User: How can a small protein grip a site that mixes exposed strand backbone, aromatic side chains and scattered charges? The target is a bacterial acetyltransferase: MKNNKDENYNYHEMKDYVFIGAYEGADCIGLAILTPVFNPCLFLYDLKVKCKMRGKGIGKQLIKASYQYAIANGYAGLYTVGQDNNLNACLFYLACGFEIGGLDTKIYENTKQSGKFDITFYMH

The starting minibinder is: SEISIYILIPGGDAESLKKLQKRLNALFDADDDSNISIYVFSLDPDGKPEPPDPKKPIKKLLKLAKKSLKKKKKKGFDDFDDDFDDFDDFDDF

The predicted pose of the binder on its target:
Amino acid sequence: MKNNKDENYNYHEMKDYVFIGAYEGADCIGLAILTPVFNPCLFLYDLKVKCKMRGKGIGKQLIKASYQYAIANGYAGLYTVGQDNNLNACLFYLACGFEIGGLDTKIYENTKQSGKFDITFYMH
Amino acid sequence: SEISIYILIPGGDAESLKKLQKRLNALFDADDDSNISIYVFSLDPDGKPEPPDPKKPIKKLLKLAKKSLKKKKKKGFDDFDDDFDDFDDFDDF
């Protein structure tokens, strides 16, 4: 595995993911990564929006594209996880139409993140 | 300001991609998101060295995505994240 910097994209390592990029001209201003998991919904693995583009609806549009892709491909919707200590992400998911599906208060016990918990979000 | 959304999927034939692209653009147009154009491409699962067209934006997207995948696999203690390269200007959710 010599070519971590090569421009050939190493498609083998990426074949399990869907990538969604938002662009203003040639400038990439947002990224969503989707992957199937053991869940009827498609997992929103990552979502990033350029700091100067926050508050302009880019994240919401990425979620909309992700959801419509998931439905078009036979998934029940979108699934994602937010931590309790990231209020902004949780509020954003709710504003996009996600609903809370569950709470895991035990996932971080006996870890360096003791006291935190996960919130599961679903968009059906 | 016009926004382009590029969707890269791991497979699919040209007809399926075109149908998905048309469906998604129609849905965004119906919701008064007419400043957004959606383009759907397949990744080449055979590992060919060339990206889909248009090459420069797709290449940039895949570079960012690869870095995100690598970083997420190594995180084990919190979700806050400061990227030192191409992600210095991005916030995680």

Model: It has to pair with the backbone, cover the nonpolar patches and accommodate the charges. The starting binder lays its first strand along target F19 to Y23, pairs its tail with target L47 to C51, and adds two helices. All structures and outcomes here are computed, and none is measured.

User: Taking that binder as the parent, what does D33E/L43D/L61A do?

Model: It brings a large predicted loss. In the binder's second strand, L43 packs against target Y11 and F19, while aspartate finds no steady partner. In the second helix, alanine at 61 trades target I20, G21 and Y23 for L31. Loop residue E33 keeps the salt bridge to target K64 but drops the hydrogen bond to Q61. Reduced nonpolar cover is a plausible cause.

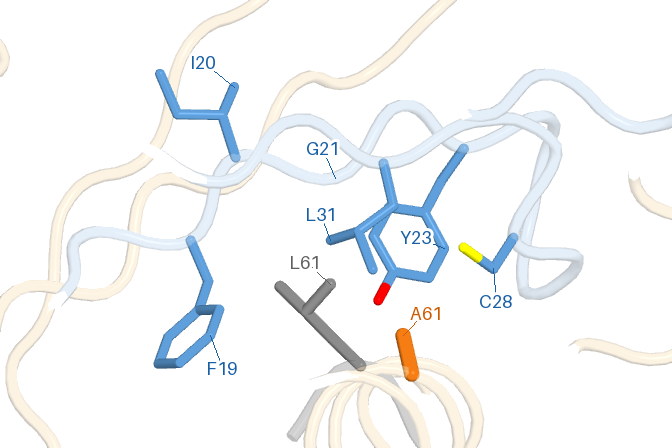
L61A near target F19, I20, G21 and Y23, with the old side chain gray, the new one orange and target residues blue. Each close-up shows one of several predicted models, with close polar atoms joined by dashes; only those that persist from model to model count as bonds in the text.

User: What about L8V/L24K/D78G?

Model: This mutant is predicted to bind more weakly. Valine keeps the first strand's backbone bond to target F19 but, being shorter, no longer packs against it. Lysine in the first helix loses leucine's contact with target Q68. Binder D78 only grazed the target, so the leucine swaps are likelier culprits.

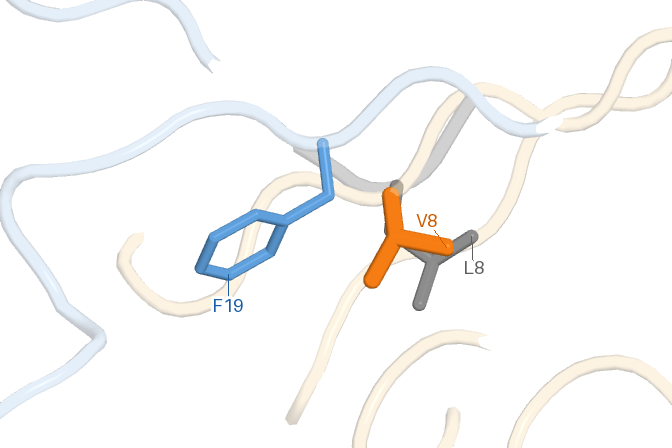
L8V beside target F19.

User: And G47Y/E50R/D91H?

Model: It is predicted to impair binding, and the pose shifts. Binder D91 anchors the tail with a backbone bond to target V49 and a salt bridge to R54. Histidine, lacking the negative charge, keeps neither. The new residues at binder 47 and 50 make no lasting contact.

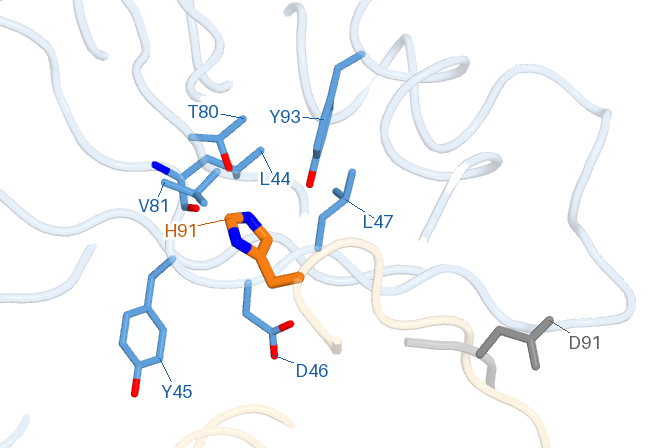
D91H near target Y45, D46 and L47, with the old binder laid onto the new pose.

User: How does L8D/A65V/D81Y fare?

Model: It is predicted to be severely damaging. No reliable pose emerges, so there are no new contacts to interpret. In the parent, binder L8 and A65 both touch target F19, while D81 has no stable partner. A charge and extra bulk beside that ring could each be disruptive.

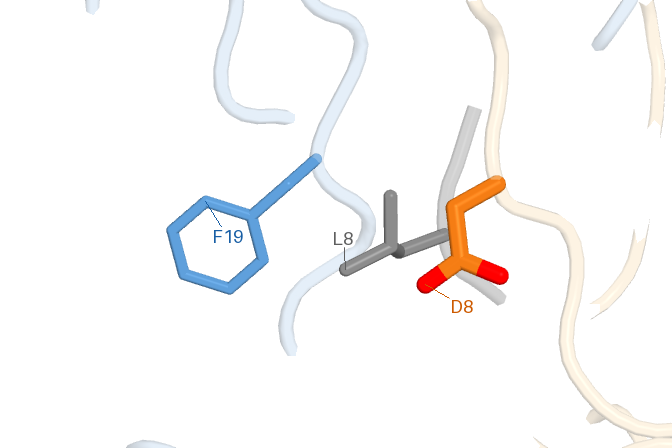
L8D with target F19.

User: What happens with I3V/L24Q/P51Q?

Model: The mutant is predicted to be neutral, so the parent stays. Valine in the first strand gives up packing on target E24 and only brushes I58. Glutamine at 24 still lies against target Q68 and adds a hydrogen bond to the backbone of A65, suggesting that a polar residue can fit here. Binder 51 stays off the interface.

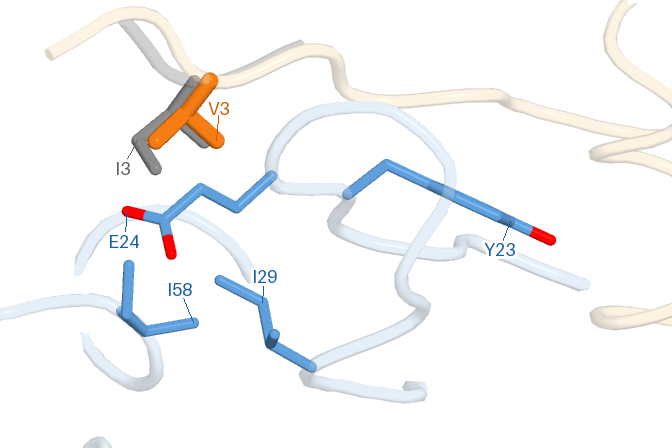
I3V among target Y23, E24, I29 and I58.

User: And L8S/L43Q/D78N?

Model: That is a predicted loss. Serine preserves the backbone bond to target F19 without covering its ring. Glutamine at 43 touches F19 and bonds to the backbone of target Y17, but leaves Y11. Binder N78 makes no steady contact. The new hydrogen bond apparently cannot repay the lost packing.

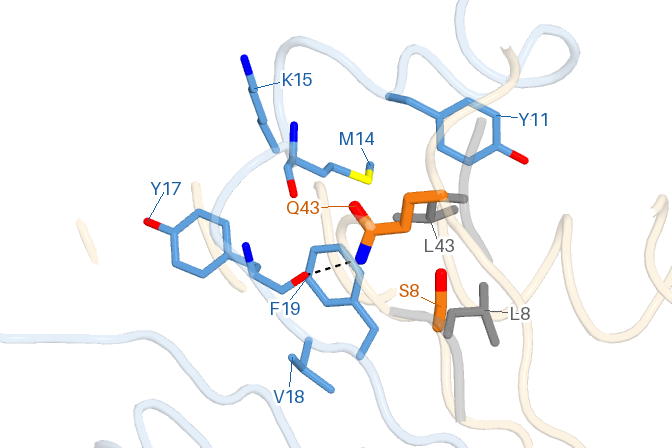
L43Q and L8S near target Y11, Y17 and F19.

User: What does Y6I/F28Y/D91E do?

Model: These swaps are predicted to be tolerated, without displacing the parent. Isoleucine maintains the backbone bond to target G21 and the packing on Y23. Tyrosine in the first helix still rests on target K64 and A65, adding hydrogen bonds to the backbone of Q61 and A65. Glutamate keeps both the target V49 pairing and the R54 salt bridge.

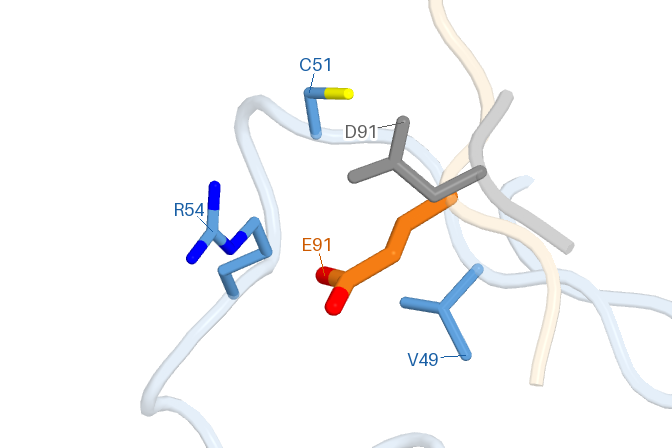
D91E with target V49, C51 and R54.

User: What about L8Q/L43E/D83G?

Model: It is predicted to bind far more weakly. Glutamine at 8 retains both backbone pairing and packing with target F19, but glutamate at 43 loses target Y11 and F19. Binder D83 was peripheral. As with L43D, an acid seems a poor match for this aromatic patch, although the polar glutamine may share the blame.

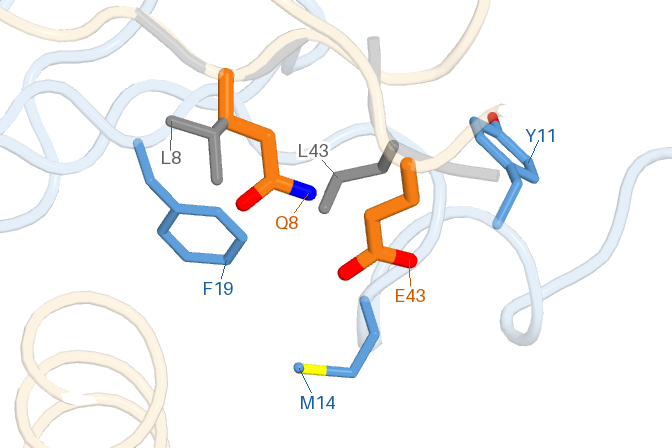
L8Q and L43E beside target Y11, M14 and F19.

User: And L27I/L61R/D92S?

Model: No real change is predicted, and the parent remains. Isoleucine still packs on target Q68. The pose shifts, arginine loses leucine's contacts with target I20, G21 and Y23, and serine gives up the salt bridge to target K48. Serine also removes a negative charge near target D46, which may compensate, but the contacts do not really explain this result.

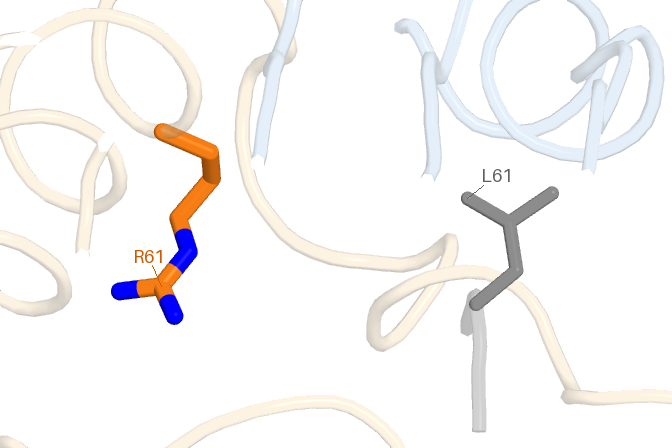
L61R, with the old binder laid onto the new pose and no target residue close enough to draw.

User: How about L8E/D44E/F90V?

Model: This one is predicted to be strongly deleterious, with a shifted pose. Glutamate at 8 keeps its backbone bond to target F19 but loses the packing. In the tail, F90 spans target I29, K48, V49 and K50, whereas the smaller valine reaches only V49. Binder 44 loses a faint contact with target Y11. Two separate patches lose cover, and either could matter.

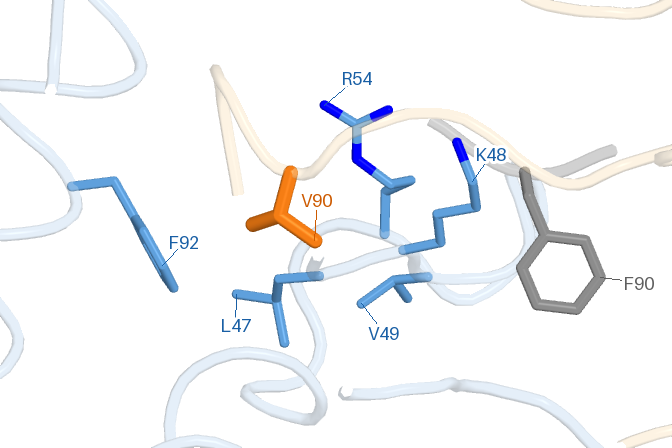
F90V near target K48, V49 and R54, with the old binder laid onto the new pose.

User: What does F28L/L43F/F87Y do?

Model: Weaker binding is predicted. Phenylalanine at 43 keeps target Y11 and F19 and adds M14, while tyrosine at 87 stays on target K48. However, leucine at 28 loses target A65, and binder L61 and L62 slip off target I20 and F19, respectively. The larger ring at 43 may disturb its neighbors.

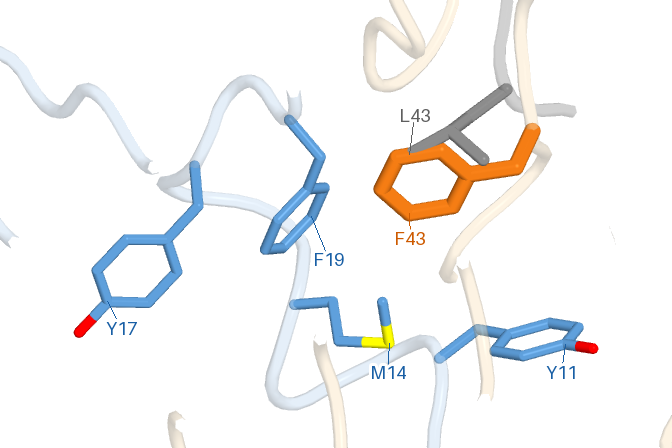
L43F among target Y11, M14, Y17 and F19.

User: And S4N/D44E/F90Y?

Model: It is a predicted gain, and this mutant becomes the parent. Asparagine keeps the first strand's backbone bond to target Y23, and glutamate still only skims Y11. Tyrosine at 90 holds target K48, V49 and K50, though not I29. Binder I5 and P45 gain packing on target A22 and Y11. Better overall seating may be responsible, but no single swap can take the credit.

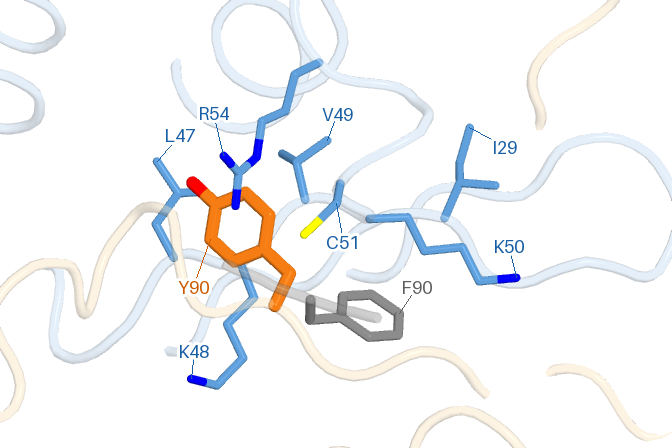
F90Y with target I29, K48, V49 and K50.

User: What about E2Y/P49I/K66D on that parent?

Model: It is predicted to improve binding, so these swaps are carried forward too. In the second helix, aspartate at 66 keeps target M14 and adds Y9, while binder K73 gains a salt bridge to target E13. Binder Y2 hardly meets the target, and I49 has no steady contact. Removing like charges near target E13 and E24 might help, although the swaps' effects cannot be separated.

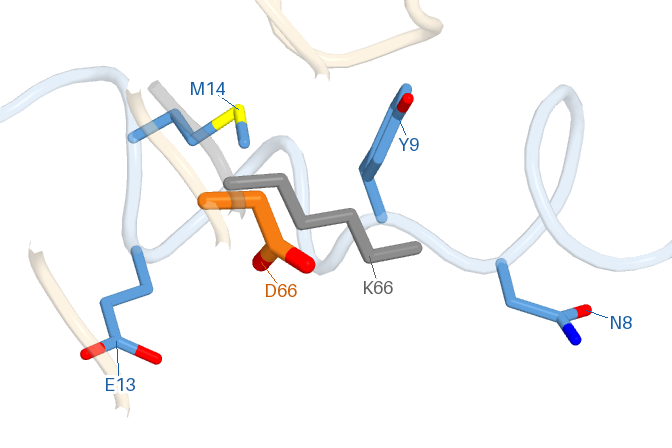
K66D near target N8, Y9, E13 and M14.

User: And N4K/Y6I/Y90F?

Model: The prediction is essentially unchanged, so the parent is kept. Lysine and isoleucine retain their backbone bonds to target Y23 and G21, and both pack on Y23. Phenylalanine loses tyrosine's hydrogen bond to the backbone of target C28, along with its packing on K48, V49 and K50. The contacts leave it unclear why this costs so little.

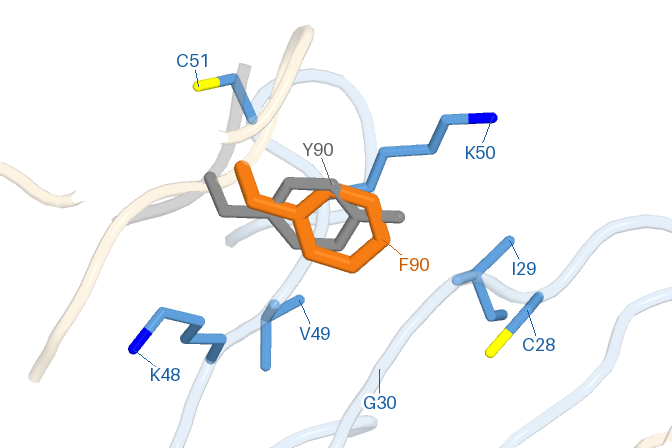
Y90F near target C28, K48, V49 and K50.

User: How does D33N/L69M/K72Y fare?

Model: It is predicted to be deleterious. Uncharged asparagine loses the salt bridge to target K64 and the hydrogen bond to Q61. In the second helix, methionine keeps target Y17 and F19 but misses I33 and Y45, which branched leucine reaches. Tyrosine at 72 still packs on target Y45 and D46, moving its hydrogen bond from the Y45 backbone to D46. The first two swaps look more costly.

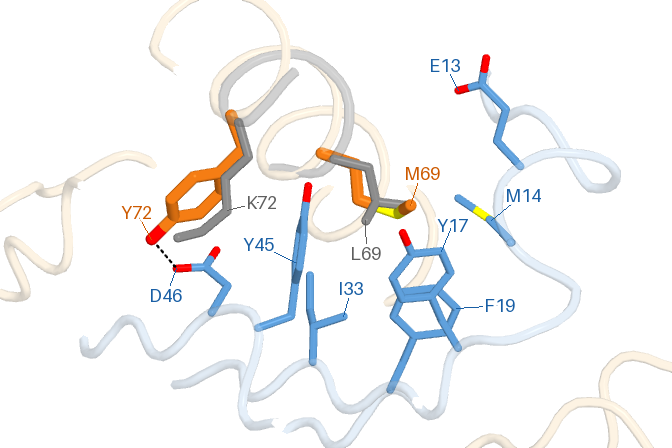
L69M and K72Y near target Y17, F19, I33, Y45 and D46.

User: And L8S/R23T/D92N?

Model: A large loss is predicted. Serine stays paired with target F19 and touches it here, though it offers little nonpolar surface. Threonine in the first helix loses arginine's packing on target A72. Asparagine at 92 forfeits the salt bridge to target K48, but so did serine in a neutral mutant, which points toward the other swaps.

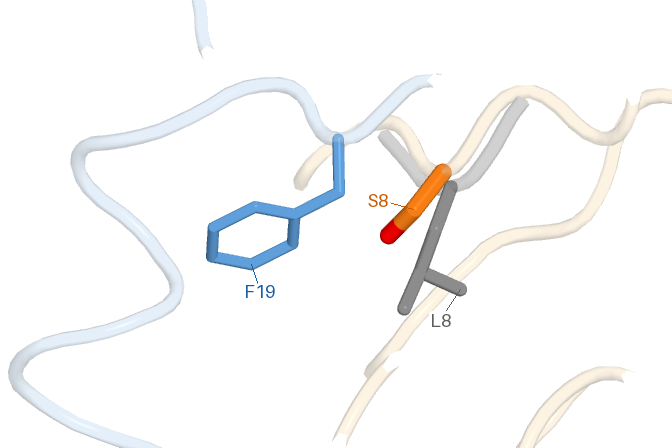
L8S next to target F19.

User: Which design comes out best overall?

Model: The one carrying S4N/D44E/F90Y and E2Y/P49I/K66D, which has a confidently modelled interface and is predicted to bind more tightly than the start: SYINIYILIPGGDAESLKKLQKRLNALFDADDDSNISIYVFSLEPDGKIEPPDPKKPIKKLLKLADKSLKKKKKKGFDDFDDDFDDFDDYDDF

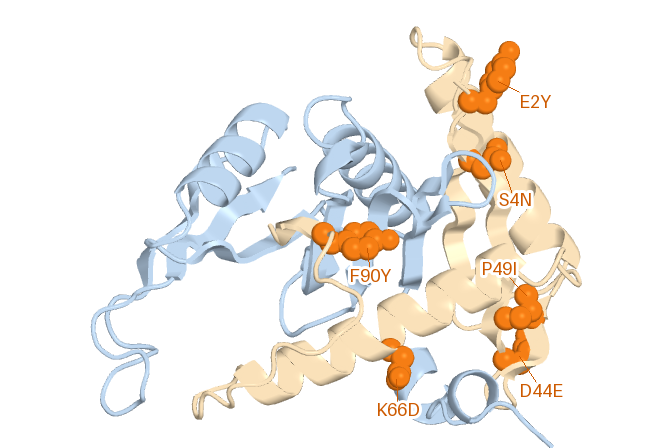
The final complex, with the target pale blue, the binder pale orange and side chains that differ from the start as orange spheres.

User: What does this target want from a binder?

Model: The predictions favor backbone pairing at both sites: binder 4, 6 and 8 with target Y23, G21 and F19, and binder 89, 91 and 93 with target C51, V49 and L47. They also favor nonpolar cover around target Y11 and F19, with leucine at binder 8, 43 and probably 69. Every mutant replacing L8 or L43 has weaker predicted binding, though always alongside other swaps.

The preferred designs keep aromatics at binder 28 and 90, aspartate at 33 facing target K64, and an acid at 91 facing target R54. Binder 4 and 6 accept different side chains while the pairing holds. Above all, the predictions argue against acids at binder 8 or 43, and against trading packing on the aromatic patch for polar contacts.